# Mutations in an antibody Fv designed against a bacteriophage protein

Target, a bacteriophage protein: MEVRIKSVNGSSPLPANLQMDVVYKAVRIDANRMKVTCDDGQVITTSISKSGYLGDWGEWEILSEDSQQ

Starting Fv, numbered sequentially along each chain: VH: EVQLLESGGGLVQPGGSLRLSCAASGFTLSNGLMSWVRQAPGKGLEWVSSITLVLGDTYYADSVKGRFTISRDNSKNTLYLQMNSLRAEDTAVYYCARNTSSDSGSGSYGDVWGQGTTVTVSS VL: QAVLTQPASLSASPGASASLTCTLRSGFNVGSNIIYWYQQKPGSPPQYLLRYYSDSNKQQGSGVPSRFSGSKDASANAGILLISGLQSEDEADYYCMIRRSYRAVFGGGTKLTVL

A model of the two together, with the target as the first chain:
Amino acid sequence: MEVRIKSVNGSSPLPANLQMDVVYKAVRIDANRMKVTCDDGQVITTSISKSGYLGDWGEWEILSEDSQQ
Amino acid sequence: EVQLLESGGGLVQPGGSLRLSCAASGFTLSNGLMSWVRQAPGKGLEWVSSITLVLGDTYYADSVKGRFTISRDNSKNTLYLQMNSLRAEDTAVYYCARNTSSDSGSGSYGDVWGQGTTVTVSS
Amino acid sequence: QAVLTQPASLSASPGASASLTCTLRSGFNVGSNIIYWYQQKPGSPPQYLLRYYSDSNKQQGSGVPSRFSGSKDASANAGILLISGLQSEDEADYYCMIRRSYRAVFGGGTKLTVL
């Protein structure tokens, strides 16, 4: 699954290992959660909507989802 | 002390193969991202390959895709670069570099580099 | 067309400042990229200096003097490495780098001469 930051909402800065307009690898956990491999290879667990990693409640967009894993 | 040590370089003919090793000490290859970066004589730095250490995804520069394979052996705490179908333009010093952040997000890309190992591809 | 362009060489006097530029190709925006900087002396591996995204999101490498700093010139679409109070040991090659989708791209490097 490939994802990108859709929006950064709130006043908190982005983590140093996440960038706007960059495509990341992700693995879906459930309907609203995923694991994302960040720029430095660190894996975070995040909500797809209202993510605390994207400001305070930003959103991820799913660019593609592979049904085979 | 965090250290990286490359080995396995040497003189090889075009079309030949070499396997480079990068032994890590002072940290484990259990999370983060590791890279190979090369530098041809008198030239600049060129990224070659990366591996994500948790999920094992691999990435290659277009110039080496299909010929080079990055891997690691966690039991030996060692990163590898298998280089096949070598060409004269692959002649370079090859560095491994650590690209790991701490849990606080304070790490960086290429904060530790090895000393390099030299690959010479010549007929 | 190179993604990152650096001037091949730059000269500056001891005690002065040097401003090293790293210009991103059209299609990339310096404002949305972290710019990484490395120093390399002859016969040695590169050494990490710093990264700069914004004044509130930057990092100095371990042991790197505060006279090294990063910034951006948005109108030129460029990252900048500023070296103030130049010393003879600052004579080296300097590379910028950006990373995207687990890949890295280096600039061609600038040879800084301190005369």
């Amino acid at each position: 699954m490939e994802v990108r930051i859709k929006s950064v909402n709130g006043s908190s800065p982005l983590p140093a290992n996440l960038q706007m307009d960059v495509v990341y690898k992700a693995v879906r956990i459930d309907a609203n959660r995923m694991k994302v491999t960040c720029d430095d290879g660190q894996v975070i667990t995040t909500s797809i909507s209202k993510s605390g990693y994207l400001g305070d409640w930003g959103e991820w967009e799913i660019l593609s989802e592979d049904s085979q894993q | 002390e965090v250290q990286l040590l490359e080995s396995g370089g040497g003189l090889v003919q075009p079309g030949g193969s070499l396997r480079l090793s990068c032994a890590a000490s002072g940290f484990t290859l259990s999370n983060g991202l590791m890279s190979w970066v090369r530098q041809a004589p008198g030239k600049g730095l060129e990224w070659v390959s990366s591996i994500t250490l948790v999920l094992g995804d691999t990435y290659y520069a277009d110039s080496v895709k299909g010929r080079f394979t990055i891997s690691r052996d966690n039991s030996k705490n060692t990163l590898y670069l298998q280089m096949n179908s070598l060409r004269a333009e692959d002649t370079a010093v090859y560095y491994c570099a650590r690209n790991t952040s701490s849990d606080s997000g304070s790490g960086s890309y290429g904060d530790v580099w090895g000393q390099g190992t030299t690959v010479t591809v010549s007929s | 067309q190179a993604v990152l362009t650096q001037p091949a060489s730059l000269s500056a006097s001891p005690g002065a400042s040097a401003s090293l530029t790293c210009t991103l190709r059209s299609g990339f925006n310096v404002g949305s990229n972290i710019i990484y900087w490395y120093q390399q002396k002859p016969g040695s591996p590169p050494q990490y200096l710093l990264r700069y995204y914004s004044d509130s999101n930057k990092q100095q490498g371990s042991g790197v003097p505060s006279r090294f700093s990063g910034s951006k010139d948005a109108s030129a679409n460029a990252g900048i490495l500023l070296i103030s109070g130049l010393q003879s040991e600052d004579e080296a090659d300097y590379y910028c780098m950006i990373r995207r989708s687990y890949r890295a791209v280096f600039g061609g490097g600038t040879k800084l001469t301190v005369l």

All structures and binding effects below were computed and would need confirmation by experiment.

## Mutant 1

The binder was modified through heavy p.Asn99Val/light p.Ile34Leu/light p.Tyr102Leu, and its predicted affinity fell sharply. In the starting design, light Tyr102 lay against target Tyr24, Lys25 and Thr37 and hydrogen-bonded to the backbone of the latter two. Light Ile34 engaged target Gln19, while heavy Asn99 only grazed target Asp40. The mutant could not be placed reliably, so the starting design remained the incumbent.

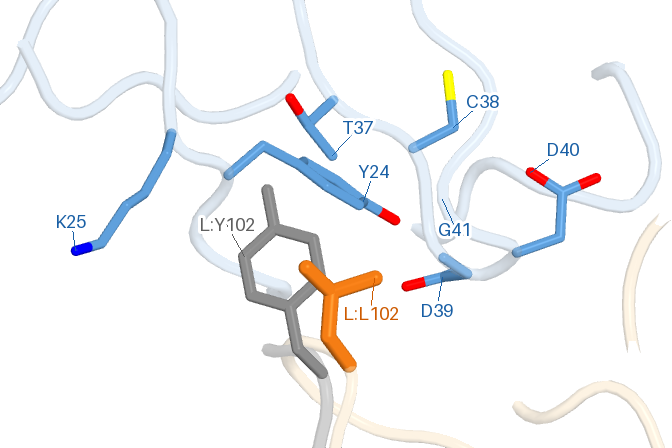
Light p.Tyr102Leu, with the old side chain in gray, the new in orange, and target residues including Tyr24, Lys25 and Thr37 in blue. In every panel, a dashed line is a polar contact in that particular model; the text counts only contacts that most of the models share.

## Mutant 2

Heavy p.Leu55Val/light p.Ser32Val/light p.Tyr102Trp greatly weakened predicted binding. No dependable complex emerged. Heavy Leu55 and light Ser32 had made only marginal contact, so suspicion fell on light Trp102, which is bulkier than tyrosine and lacks its hydroxyl, although that mutation was not isolated.

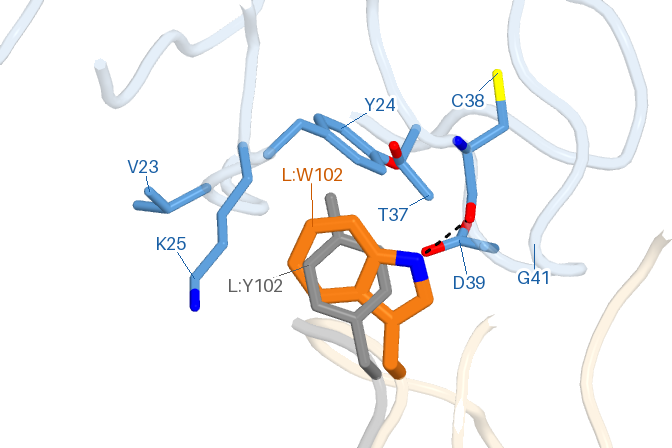
Light p.Tyr102Trp beside target Tyr24, Lys25 and Thr37.

## Mutant 3

Modelling placed heavy p.Gly32Ser/light p.Ser32Leu/light p.Ile34Thr far below the incumbent. Light Ile34 had rested on target Gln19 and bonded to it through the backbone, whereas the other two residues were peripheral. Reduced packing or added bulk at the rim may have mattered, but the mutant's position was too uncertain to tell.

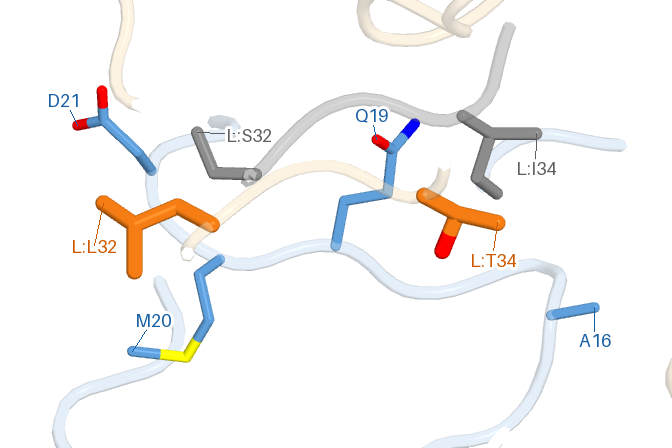
Light p.Ser32Leu/p.Ile34Thr with target Ala16, Gln19, Met20 and Asp21.

## Mutant 4

With heavy p.Leu33Met, the binder's predicted affinity fell. Methionine kept the backbone-to-backbone hydrogen bond that leucine had made with target Asp40, so the contacts did not explain the loss. Compact, branched leucine may simply have fitted better than a more flexible chain.

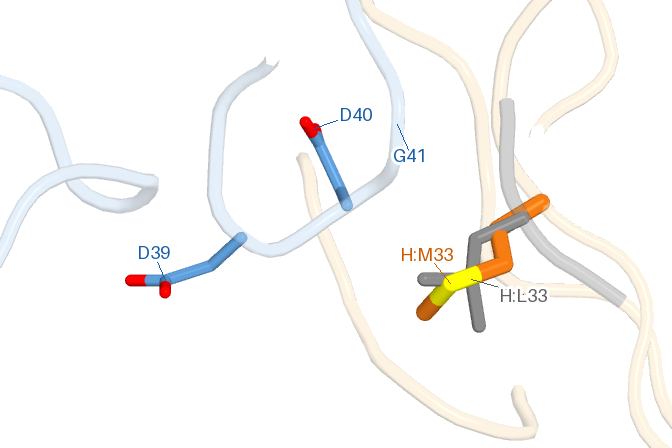
Heavy p.Leu33Met beside target Asp39, Asp40 and Gly41.

## Mutant 5

Heavy p.Leu33Asn was predicted to weaken binding severely. Asparagine could in principle have kept the backbone bond to target Asp40, yet no reliable binding mode was found. Since the two residues are similar in size, leucine's hydrophobic character probably mattered.

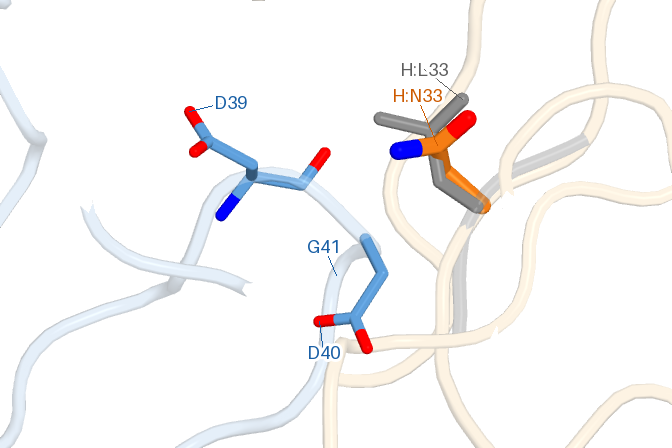
Heavy p.Leu33Asn laid onto the incumbent's pose, with target Asp39, Asp40 and Gly41.

## Mutant 6

Computation put light p.Ser101Arg far below the incumbent. The serine hydroxyl had bonded to the backbone of target Val23, and the mutant had no well-defined placement. A long, charged arginine presumably could not fit so close to the target's main chain.

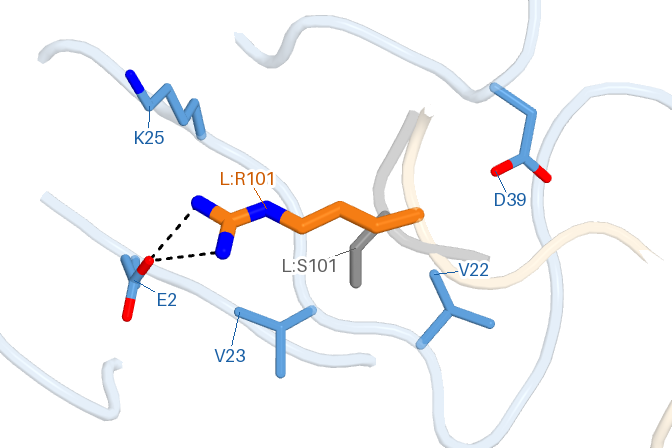
Light p.Ser101Arg near target Val22, Val23 and Asp39.

## Mutant 7

The binder was altered through heavy p.Gly32Asn/light p.Asn33His/light p.Arg99Asn, and its computed affinity dropped steeply. Light Arg99 had bridged target Gln19 and Asp39 with hydrogen bonds and leaned against Asp39; the other two residues scarcely reached the target. Without a credible model of the complex, the loss could not be assigned to one mutation.

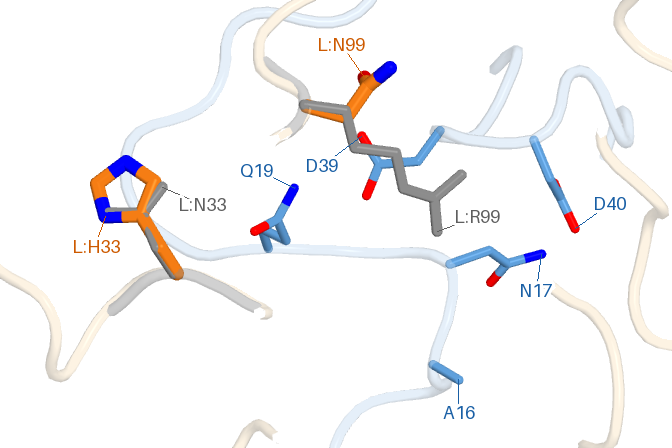
Light p.Arg99Asn/p.Asn33His laid onto the incumbent's pose, with target Gln19, Asp39 and Asp40.

## Mutant 8

Heavy p.Ser101Pro/light p.Ser32Asp/light p.Ile34Thr greatly weakened modelled binding. The complex was left unresolved. Proline removed the hydroxyl that had bonded to target Gln42, threonine offered less hydrophobic surface to target Gln19, and aspartate brought negative charge near target Asp21. Any of these could have contributed.

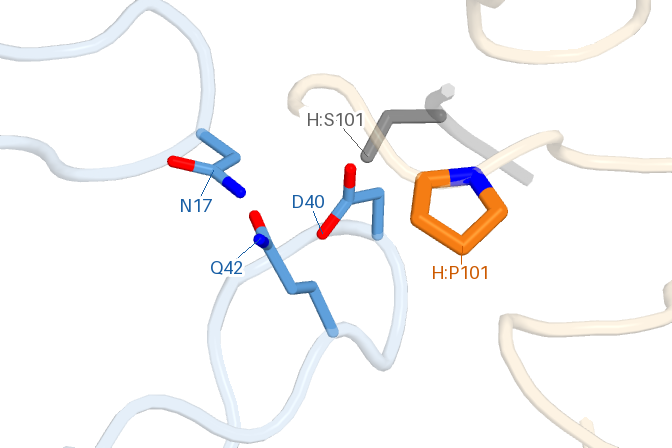
Heavy p.Ser101Pro with target Asn17, Asp40 and Gln42.

## Mutant 9

The prediction for light p.Tyr102Arg lay far below that for the incumbent. This mutation alone left the binder without a dependable position. Arginine apparently could not replace a flat ring lying against target Tyr24, Lys25 and Thr37 and holding a hydroxyl to the strand backbones.

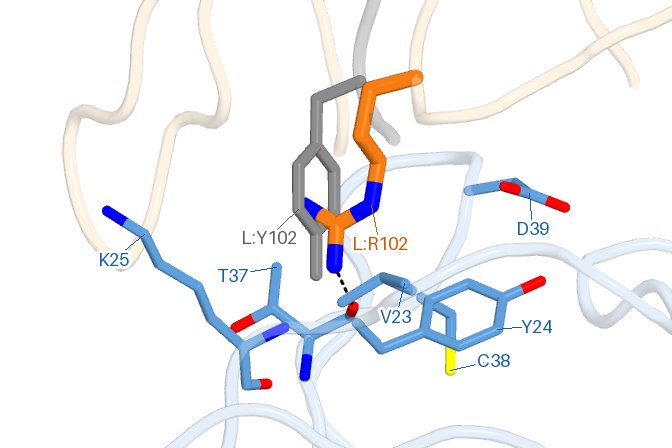
Light p.Tyr102Arg beside target Tyr24, Lys25 and Thr37.

## Mutant 10

The binder was modified through light p.Asn33Tyr/p.Ile34Gln/p.Arg99Leu, and its predicted affinity rose. Light Tyr33 packed against target Gln19, which asparagine had merely brushed. Light Gln34 lay on target Ala16 rather than Gln19, and light Leu99 exchanged arginine's contacts with target Gln19 and Asp39 for packing against Asp40.

Elsewhere, heavy Leu55 met target Val27, light Tyr53 met target Ala16, and the light Ser32 backbone bonded to target Gln19. Heavy Leu33, light Arg100 and light Ser101 lost their bonds to the backbone of target Asp40, Asp21 and Val23, respectively. Broader packing seemed to outweigh the lost hydrogen bonds, though no single mutation could be credited. All three were carried forward in the new incumbent.

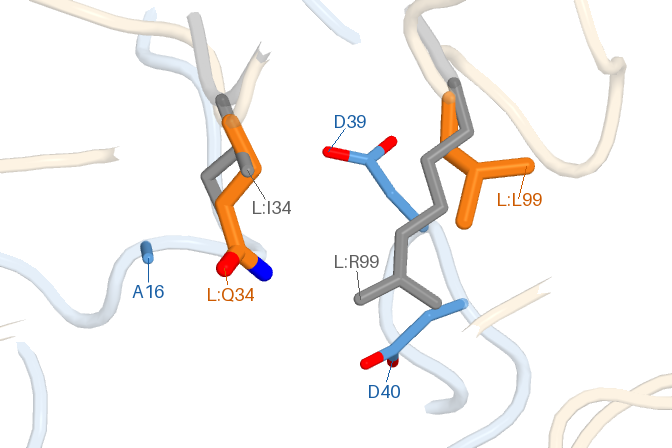
Light p.Arg99Leu/p.Ile34Gln with target Ala16, Asp39 and Asp40, the old binder laid onto the new pose.

## Mutant 11

Heavy p.Ser101Lys left predicted binding essentially unchanged. In the incumbent, serine only skimmed target Asp40 and Gln42, whereas lysine lay against Gln42. The added contact may have been offset by the cost of ordering a flexible side chain. Serine was retained.

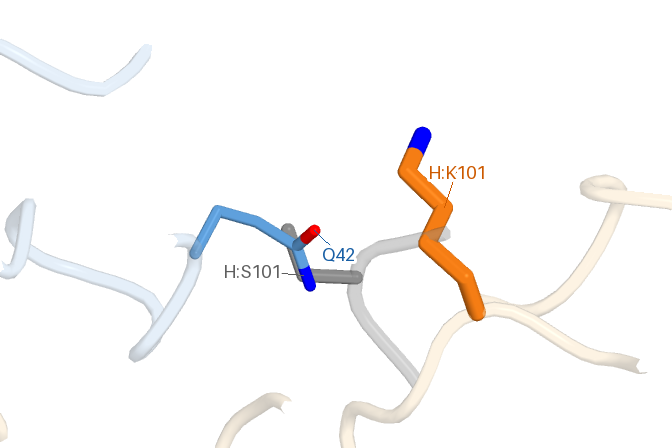
Heavy p.Ser101Lys with target Gln42, the old binder laid onto the new pose.

## Mutant 12

Modelling ranked light p.Ser32Leu/p.Ser101Asp/p.Tyr102Ala far below the incumbent. Light Tyr102 by now also covered target Cys38 and Asp39, while the backbones of light Ser32 and Ser101 bonded to target Gln19 and Asp39, respectively. The mutant gave no trustworthy complex. Removing the ring and placing an acid beside target Asp39 were both plausible causes.

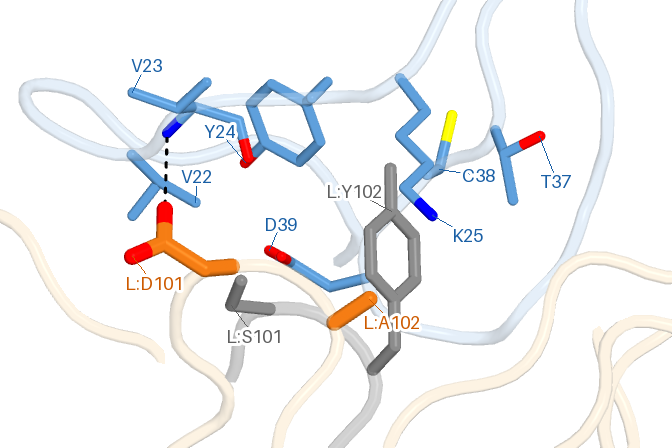
Light p.Tyr102Ala/p.Ser101Asp near target Tyr24, Lys25, Thr37 and Asp39.

## Mutant 13

With heavy p.Asp57Tyr/light p.Arg100Gln/light p.Tyr102Leu, expected affinity fell sharply. Light Gln100 lost arginine's salt bridge to target Asp21 and its packing against Val22. Light Leu102 touched only target Asp39 and kept none of tyrosine's hydrogen bonds. The binder shifted, and although heavy Tyr57 gained contact with target Lys25 and Thr37, this apparently did not compensate.

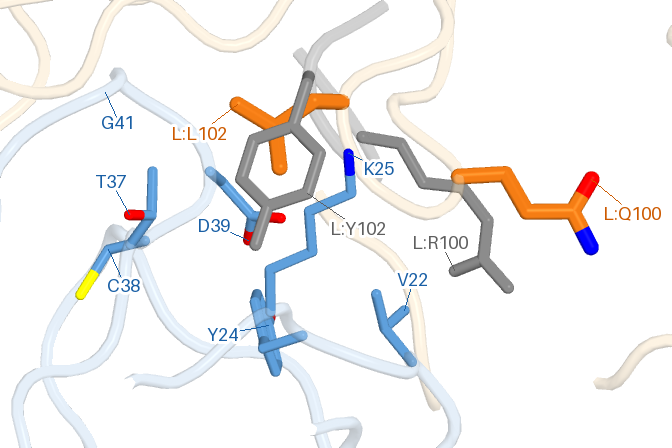
Light p.Tyr102Leu/p.Arg100Gln near target Val22, Tyr24, Thr37 and Asp39.

## Mutant 14

Heavy p.Leu55Asp/heavy p.Ser101Asn/light p.Tyr102Phe severely weakened predicted binding. No convincing arrangement was obtained. Phenylalanine kept the ring but lacked the hydroxyl that bonded to target Lys25 and Thr37, and aspartate put a charge where heavy Leu55 had met hydrophobic target Val27. Both seemed likelier causes than the change at peripheral heavy Ser101, but their effects could not be separated.

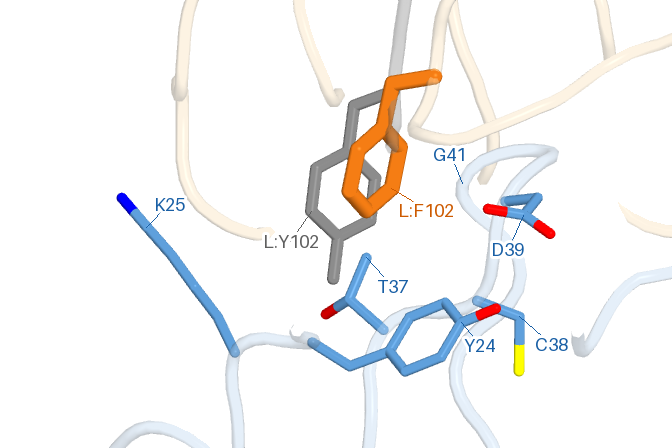
Light p.Tyr102Phe beside target Tyr24, Lys25 and Thr37.

## Mutant 15

Computation placed heavy p.Val54Glu/heavy p.Leu55Ile/light p.Tyr102Trp far below the incumbent. Light Trp102 kept most of tyrosine's packing but bonded to the backbone of target Cys38 instead of Lys25, Thr37 and Asp39. Heavy Glu54 set a charged side chain against target Val43, and heavy Ile55 also met Val43 rather than Val27. The shifted binder gained polar contacts with target Lys25 but lost those between heavy Thr52 and target Thr37 and between light Tyr53 and target Ala16, suggesting a poorer overall fit.

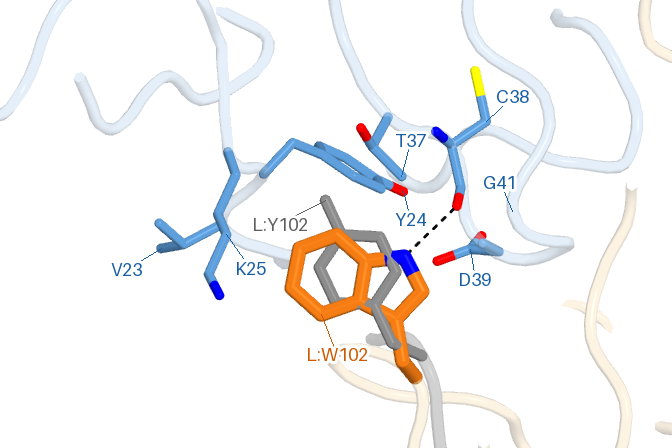
Light p.Tyr102Trp with target Tyr24, Lys25, Thr37 and Cys38.

## Mutant 16

The binder was changed through light p.Tyr102Lys, and its modelled affinity dropped steeply. It could no longer be positioned with confidence. Like arginine, lysine offered neither ring nor hydroxyl to target Tyr24, Lys25 and Thr37, supporting the inference that this tyrosine anchored the interface.

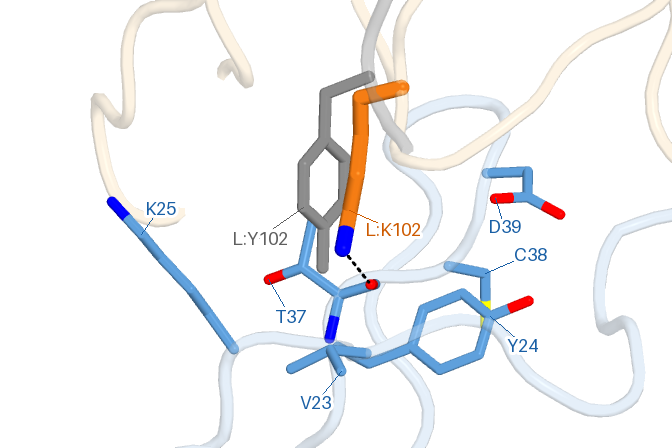
Light p.Tyr102Lys beside target Tyr24, Lys25 and Thr37.

## Mutant 17

Heavy p.Leu33Tyr greatly weakened computed binding. Leucine had rested on target Asp40 and Gly41; tyrosine kept the first contact and bonded to the target Asp39 backbone. Light-chain hydrogen bonds to target Gln19 and Val23 reappeared, but light Ser32 and Tyr33 lost their contacts with Gln19, and heavy Leu55 left target Val27. The larger ring may have disturbed the fit across the interface.

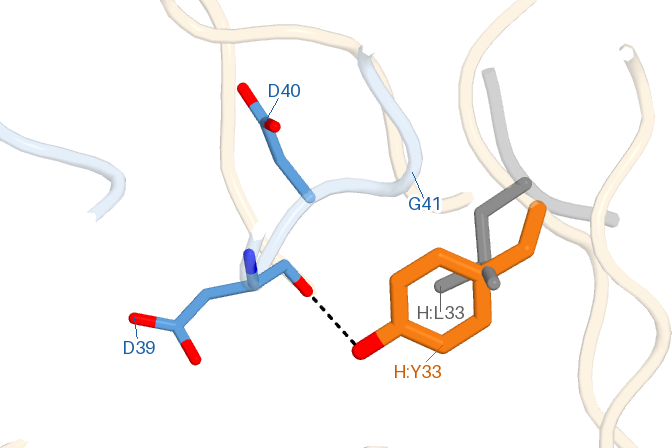
Heavy p.Leu33Tyr beside target Asp39, Asp40 and Gly41.

## Mutant 18

Modelling placed heavy p.Asp111Asn above the incumbent. Neither residue made lasting contact with the target, yet heavy Leu33 regained its backbone bond with target Asp40, and the heavy Ser101 backbone also bonded to Asp40. The effect was presumably indirect: removing a negative charge may have adjusted CDR-H3 or eased repulsion from an acidic surface. The mutation was carried forward.

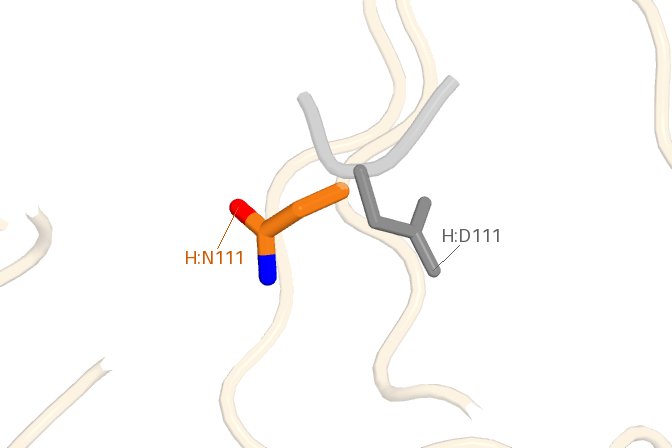
Heavy p.Asp111Asn, with no target residue near enough to be drawn.

## Final design and target preferences

Mutant 18, carrying heavy p.Asp111Asn and light p.Asn33Tyr/p.Ile34Gln/p.Arg99Leu, was the best design overall. It was predicted to bind far better than the starting Fv, through a confidently modelled interface.

Final sequence: VH: EVQLLESGGGLVQPGGSLRLSCAASGFTLSNGLMSWVRQAPGKGLEWVSSITLVLGDTYYADSVKGRFTISRDNSKNTLYLQMNSLRAEDTAVYYCARNTSSDSGSGSYGNVWGQGTTVTVSS VL: QAVLTQPASLSASPGASASLTCTLRSGFNVGSYQIYWYQQKPGSPPQYLLRYYSDSNKQQGSGVPSRFSGSKDASANAGILLISGLQSEDEADYYCMILRSYRAVFGGGTKLTVL

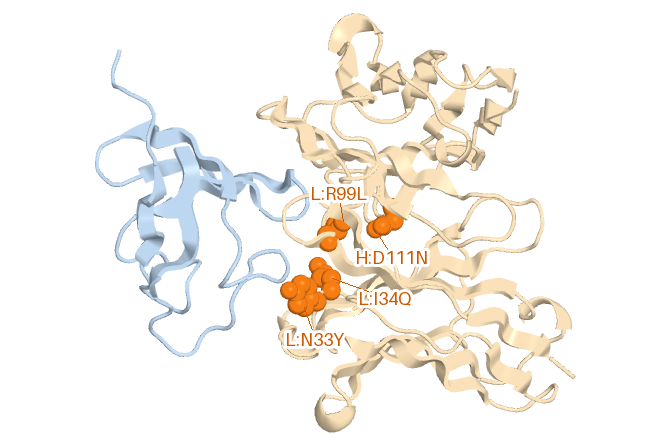
The final complex, with the target in pale blue, the binder in pale orange, and side chains differing from the start as orange spheres.

The predictions favored, above all, light Tyr102, with its ring against target Tyr24 and Thr37 to Asp39 and its hydroxyl bonded to the target backbone. Every mutant that replaced it fared far worse, although only arginine and lysine were tested alone. Beside it, small, polar light Ser101 was preferred to arginine. Against target Asp40, heavy Leu33 was preferred to more flexible, polar or bulky alternatives.

Around this core, the models favored broad packing from light Tyr33, Gln34 and Leu99 as a set, against target Gln19, Ala16 and Asp40, together with neutral heavy Asn111 outside the interface. Hydrophobic heavy Val54 and Leu55 covered target Val43 and Val27, and light Arg100 lay on target Val22, though none was varied alone. Heavy Ser101 tolerated lysine without benefit. The predictions argued against disturbing light Tyr102 or heavy Leu33 and, more tentatively, against placing acids on the target's valines or near its aspartates, or giving up packing for extra hydrogen bonds.